User: The target is Caenorhabditis elegans vitellogenin-1: SVCKVQKNQIRTFDDVLYNTPLTTCYSLIAKDCSEEPTFAVLSKKTEKNSEEMIIKVIRGEQEIVAQLQNEEIRVKVDGKKILSEDYSAHQIERLGESDIVIELPEGEVRFDGYTIKTQLPSYSRKNQLCGLCGNNDDESTNEFYTSDNTETKDIEEFHRSYLLKNEECE

The starting antibody Fv, numbered sequentially along each chain, is: VH: EVQLVQSGAEVKKPGSSVKVSCKASGKTFSTYVISWVRQAPGQGLEWMGVIRPIFGKANYAQKFQGRVTITADESTSTAYMELSSLRSEDTAVYYCARSPNYRTAFDYWGQGTLVTVSS VL: NFMLTQPHSVSESPGKTVTISCTRSSGSIASDYVQWYQQRPGSAPTTVIYEDYQRPSGVPDRFSGSIDSSSNSASLTISGLKTEDEADYYCQSYDSSNHYWVFGGGTKLTVL

In silico complex, binder last:
Amino acid sequence: SVCKVQKNQIRTFDDVLYNTPLTTCYSLIAKDCSEEPTFAVLSKKTEKNSEEMIIKVIRGEQEIVAQLQNEEIRVKVDGKKILSEDYSAHQIERLGESDIVIELPEGEVRFDGYTIKTQLPSYSRKNQLCGLCGNNDDESTNEFYTSDNTETKDIEEFHRSYLLKNEECE
Amino acid sequence: EVQLVQSGAEVKKPGSSVKVSCKASGKTFSTYVISWVRQAPGQGLEWMGVIRPIFGKANYAQKFQGRVTITADESTSTAYMELSSLRSEDTAVYYCARSPNYRTAFDYWGQGTLVTVSS
Amino acid sequence: NFMLTQPHSVSESPGKTVTISCTRSSGSIASDYVQWYQQRPGSAPTTVIYEDYQRPSGVPDRFSGSIDSSSNSASLTISGLKTEDEADYYCQSYDSSNHYWVFGGGTKLTVL
């Protein structure tokens, strides 16, 4: 299953397409919400009116943050910039000058500064995913579950429940 | 202005439990690393355990394994530390502390919660 | 699991320089960042050095950190000592191999 985030649109793991303009606050894109969570993927815009995004991937004890800078992807692991020759030591692969893959325990995240593709095996996550990419079940393709697992038809309520507001973002 | 506000001081009898809360401002709390550190009177800092709230699973120092439970509530941006089977040597100030990752310094500390264990 | 050992106390006169050591018992001091905290009586600790050498905003440049691989130790150096520097100082690292946080025993700095 693939979830795609691009141009203020999300196509969920269940192939539902909707508009949700990301903000300069992080939003939860996809997370392992099982009893033994292994990853979380978050994203925010670099600026209020930009389509360019910053991605944050939390994987075990590592935090990986990536963004496009000067037409080249810059990667930080636990707050420290790493060079492309060190990517493989952190289970990151460079596919092009502005295109990377970050390995997940049972999948991957591909990012180029403007598009986030989260790819997971359908059988491994069928019951325990949460976030703006949906739960990867095929029973409720037009329904959204908030962060407290409440069904809603209100896209704004759904997005707001995964938004990580603070005083420094909007 | 990040603030970590802890619950008030407590007086407990031996054998009982205490639960200390640590409330953060803002929802980015979930992506940070929250540790609990205690300090007995006249003593140094002692790490007790850690949680990253977005994952919800805690790790504990071996000394406290089995007696401490650390949890977090993302909806209220609050972490909790519960210490059971209290003894007089558990008398200490208990701090929560936040860091952006596991490898750097705690950038914010709670004000501390004095727990006094006496008969 | 490693330990971090600090002298129990150090003292020095105003205007002088003091160095507080933090010696790691096993594995390399260079393998994991060293943080330094200042704690005044009745207060929570505050960071004076993080990631071996870095000063948070608002910490004067007379505070500096260093790493000495040959002695397997870190040091906090405070130059131009002021009476307000009188406090307890702790070093700290995260043991990435065993997944836990290690504090030094603390050093009481007296400014005479």

Reply: All structures and binding effects here are computed and would need experiments to confirm them.

User: Give me a call on heavy-chain Lys27 to Gly, Thr31 to Ile and Lys57 to Arg: keep, cut, or indifferent?

Reply: Indifferent; predicted binding is about flat, so the start remains the current lead. Gly27 loses lysine's contacts with target Leu164 and Lys165, Ile31 trades target Leu42 for Lys56, and Arg57 touches target Glu36 without the former salt bridge. Opposing effects may cancel.

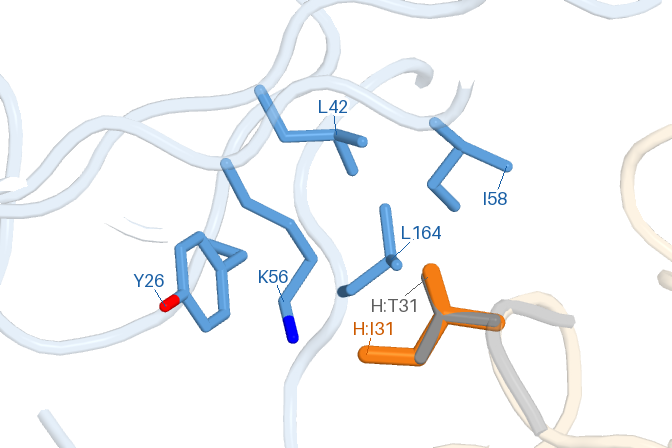
Heavy-chain Thr31 to Ile, old side chain gray and new orange, with target Leu42, Lys56 and Ile58 in blue. The close-ups each come from a single predicted structure, whose polar contacts are dashed; the text follows the consensus of the predictions, so the two can differ.

User: Is heavy-chain Lys27 to Gly alone likely to strengthen binding?

Reply: No, it is predicted to be roughly neutral and is set aside. Packing against target Leu164 goes, but a backbone hydrogen bond to target Asn166 replaces the one to Lys165, perhaps compensating.

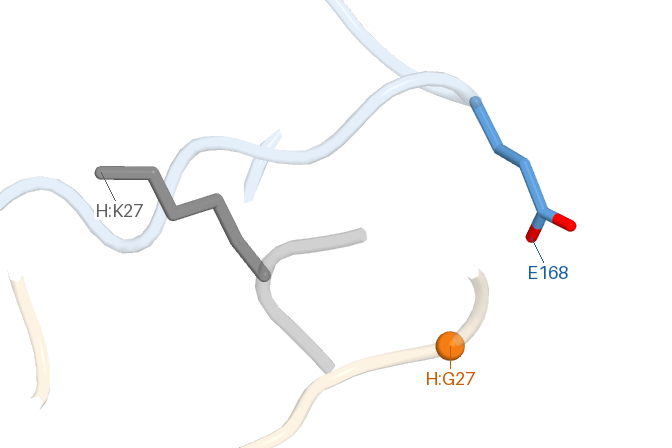
Heavy-chain Lys27 to Gly, overlaid, with target Glu168.

User: Quick sanity check on heavy-chain Ile54 to Trp, Phe55 to Asn and Lys57 to His: gain, loss, or wash?

Reply: A large predicted loss. Originally, Ile54 and Phe55 cover a largely hydrophobic target patch including Pro37, Phe39, Leu42 and Ile58, while Lys57 pairs with target Glu36. The variant cannot be placed reliably, so its contacts are unknown. Added bulk, lost hydrophobicity and lost charge could each contribute.

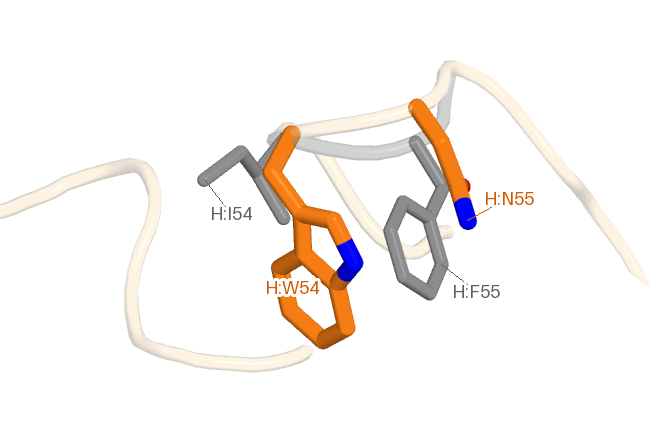
Heavy-chain Ile54 to Trp and Phe55 to Asn, overlaid.

User: How is the thermodynamic favourability of binding affected by heavy-chain Thr31 to Ile alone?

Reply: It goes up slightly in the prediction, making this the current lead. Isoleucine retains threonine's contacts with target Leu42 and Ile58 and also reaches Lys56 and Leu164. A larger nonpolar side chain probably suits this greasy surface.

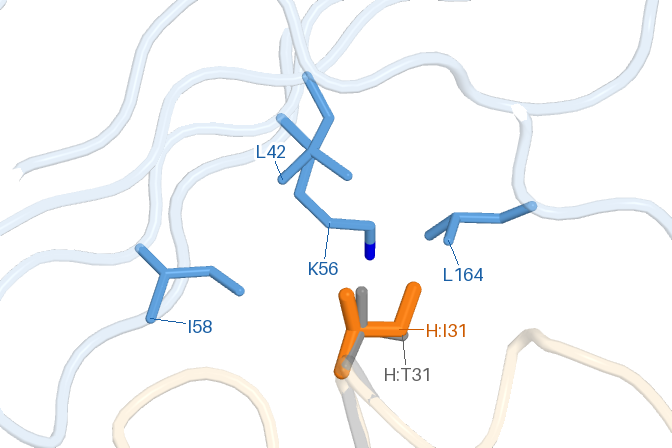
Heavy-chain Thr31 to Ile, with target Leu42, Lys56, Ile58 and Leu164.

User: Is heavy-chain Tyr102 to Gln deleterious to binding?

Reply: Yes, it is predicted to be strongly deleterious. Tyrosine rests against target Glu61, whereas glutamine only grazes Glu61 and Asp78. Hydrogen bonds from heavy-chain Asn101 to target Asp78 and light-chain Tyr94 to target Glu61 also vanish, suggesting that the ring supports its neighbours.

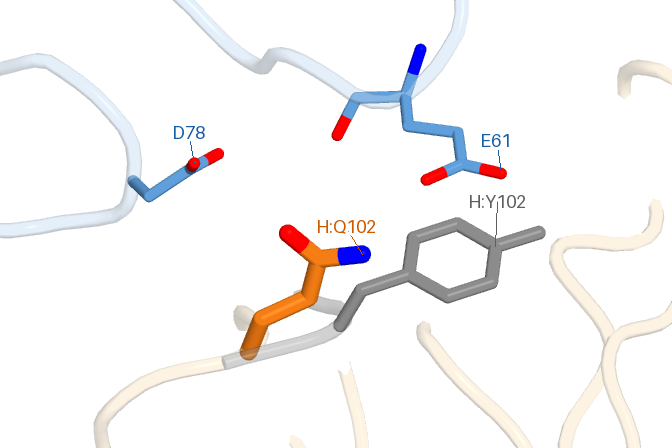
Heavy-chain Tyr102 to Gln, with target Glu61 and Asp78.

User: Do heavy-chain Lys27 to Gly, Ile31 to Thr and Pro100 to Arg bring a gain of affinity?

Reply: No, they reduce predicted affinity. Arg100 forms a salt bridge with target Glu63, which proline hardly reaches, but heavy-chain Asn101 loses its hydrogen bond to target Asp78. Gly27 and Thr31 both relinquish target Leu164. These losses may outweigh the new charge pair, though the step isolates no substitution.

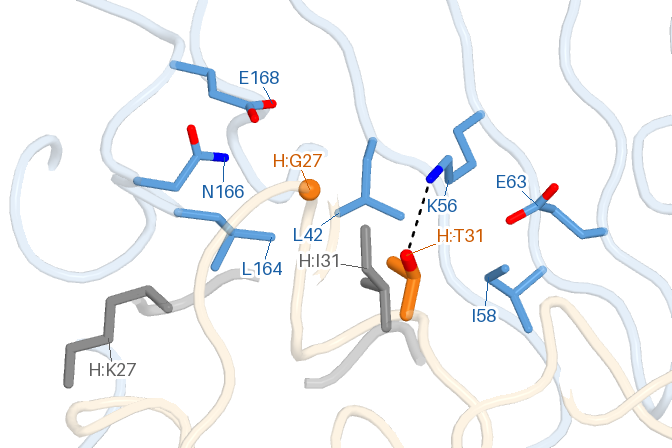
Heavy-chain Ile31 to Thr and Lys27 to Gly, with target Leu42, Lys56, Leu164 and Asn166.

User: Keep, cut, or indifferent: heavy-chain Lys27 to Gly and Pro100 to Glu, with light-chain Gln54 to Glu?

Reply: Cut; modelled binding worsens. Gly27 gives up the backbone bond to target Lys165, and heavy-chain Ile31 slips off target Leu42 and Lys56. Glu100, like proline, only brushes target Glu63, and light-chain position 54 makes no lasting contact either way. Blame cannot be assigned individually.

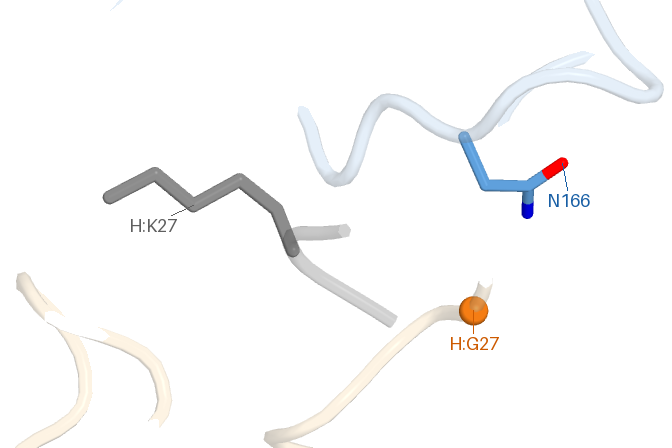
Heavy-chain Lys27 to Gly, overlaid, with target Asn166.

User: Are heavy-chain Thr28 to Tyr, Ile31 to Leu and Pro100 to Glu likely to strengthen binding?

Reply: Yes, predicted binding improves, and all three enter the current lead. Where Thr28 touches only target Asn166, Tyr28 lies against target Tyr26, Leu164 and Asn166, hydrogen-bonding to Asn166 and the backbones of Tyr26 and Lys165. Leu31 keeps target Leu42, Lys56 and Leu164 but loses Ile58, while Glu100 stays marginal. Tyrosine's broad ring and polar tip offer a plausible explanation, but its effect is not isolated.

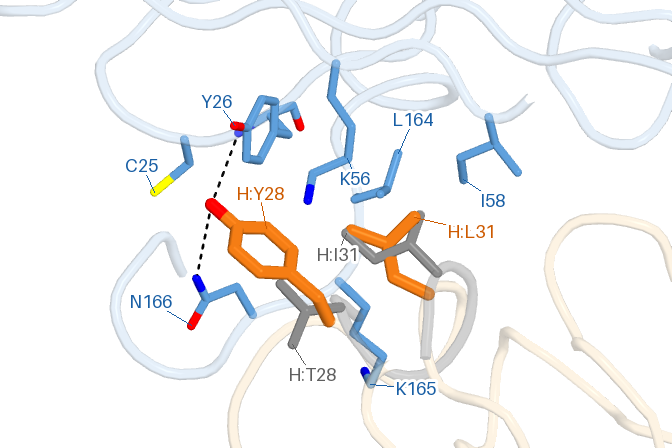
Heavy-chain Thr28 to Tyr and Ile31 to Leu, with target Tyr26, Lys56, Leu164 and Asn166.

User: Gain, loss, or wash for heavy-chain Lys27 to Gly with light-chain Asn98 to Leu?

Reply: A predicted wash, so neither is adopted. In the current lead, Lys27 touches target Asn166 and forms a salt bridge with Glu168; glycine merely skims them. Light-chain position 98 has no stable target contact with either side chain.

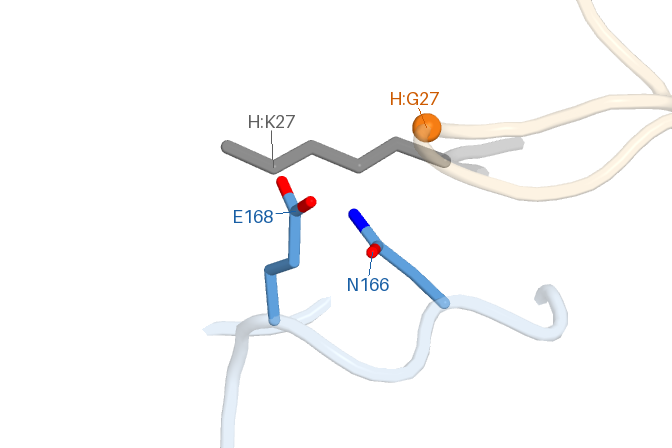
Heavy-chain Lys27 to Gly, with target Asn166 and Glu168.

User: How does heavy-chain Lys27 to Gly alone affect the favourability of binding now?

Reply: It is computed to be essentially unaffected, and the current lead stands. The salt bridge to target Glu168 disappears, as does heavy-chain Tyr28's hydrogen bond to target Asn166, so neither seems essential.

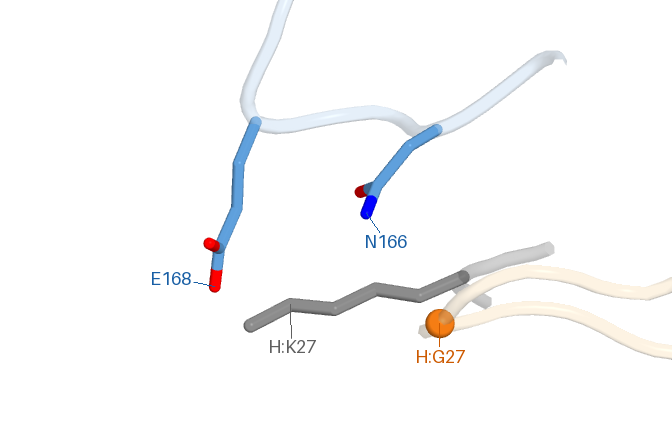
Heavy-chain Lys27 to Gly, with target Asn166 and Glu168.

User: Is light-chain Tyr53 to Asn deleterious to binding?

Reply: No, it is about neutral in the prediction and is not retained. Neither residue engages the target consistently. Some packing elsewhere lapses, including heavy-chain Leu31 against target Leu42, without evident cost.

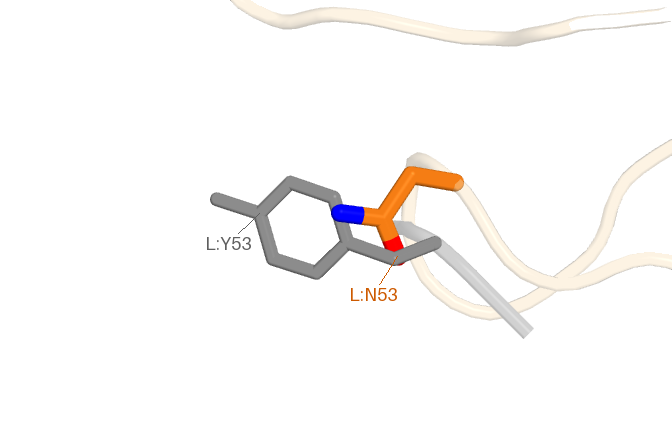
Light-chain Tyr53 to Asn.

User: Is heavy-chain Lys27 to Gly plus light-chain Tyr53 to Asn a gain-of-affinity pairing?

Reply: Yes, predicted affinity improves slightly, and this becomes the current lead. Gly27 again sheds the salt bridge to target Glu168, and Asn53 still has no steady partner. Each is neutral alone, and the contacts do not explain their joint gain.

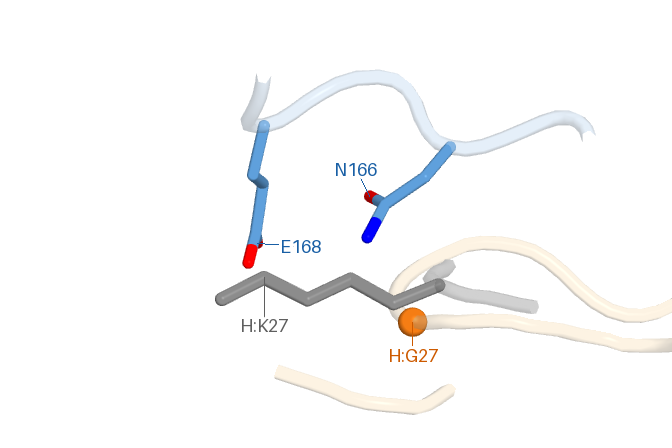
Heavy-chain Lys27 to Gly, with target Asn166 and Glu168.

User: Give me a call on light-chain Tyr94 to Lys: keep, cut, or indifferent?

Reply: Cut; predicted binding worsens. Tyrosine both lies against target Glu61 and hydrogen-bonds to it. Lysine offers a salt bridge instead, which may not repay the lost ring packing and the cost of pulling its charge from water.

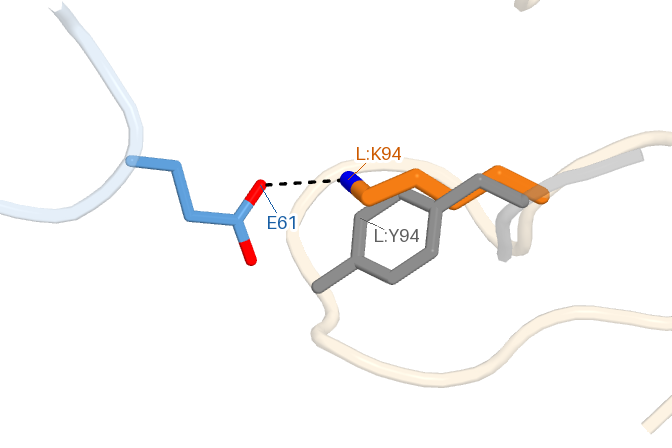
Light-chain Tyr94 to Lys, with target Glu61.

User: Is heavy-chain Phe29 to Glu likely to strengthen binding?

Reply: No, it is predicted to weaken it greatly. Phenylalanine only grazes target Lys165, and glutamate makes no sustained contact. This position usually points into the antibody's core, so a charge may distort the loop. Consistent with that, heavy-chain Tyr28 shifts its hydrogen bond from the backbone of target Tyr26 to Thr24, and heavy-chain Ser30 leaves target Leu164.

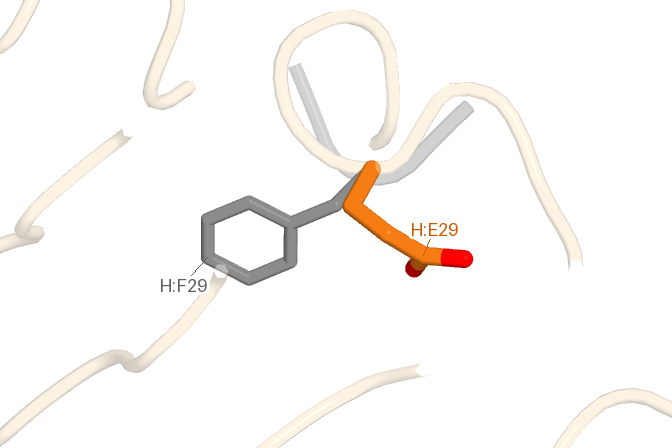
Heavy-chain Phe29 to Glu.

User: Which design comes out best overall?

Reply: The one carrying heavy-chain Lys27 to Gly, Thr28 to Tyr, Thr31 to Leu and Pro100 to Glu, plus light-chain Tyr53 to Asn. It is predicted to bind far better than the start, with a confidently modelled interface: VH: EVQLVQSGAEVKKPGSSVKVSCKASGGYFSLYVISWVRQAPGQGLEWMGVIRPIFGKANYAQKFQGRVTITADESTSTAYMELSSLRSEDTAVYYCARSENYRTAFDYWGQGTLVTVSS VL: NFMLTQPHSVSESPGKTVTISCTRSSGSIASDYVQWYQQRPGSAPTTVIYEDNQRPSGVPDRFSGSIDSSSNSASLTISGLKTEDEADYYCQSYDSSNHYWVFGGGTKLTVL

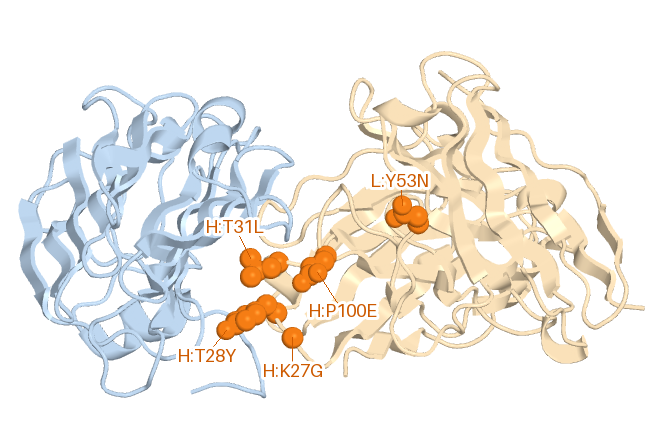
The final complex, target pale blue and binder pale orange, with substituted side chains as orange spheres.

User: What does this target want from a binder?

Reply: The predictions favour hydrophobic packing edged with hydrogen bonds. On the heavy chain, that means leucine or isoleucine at 31 against target Leu42 and Leu164, and probably tyrosine at 28 against target Tyr26. They also favour retaining heavy-chain Ile54 and Phe55 on the hydrophobic patch and Lys57 beside target Glu36, though that evidence comes from combined substitutions.

Around target Glu61, they prefer tyrosine at heavy-chain 102 and light-chain 94, with heavy-chain Asn101 bonded to the backbone of target Asp78. Heavy-chain 27 tolerates glycine. The predictions argue against trading those tyrosines for flexible polar side chains, assuming an extra salt bridge will help, or putting a negative charge in place of heavy-chain Phe29, however little it touches the target.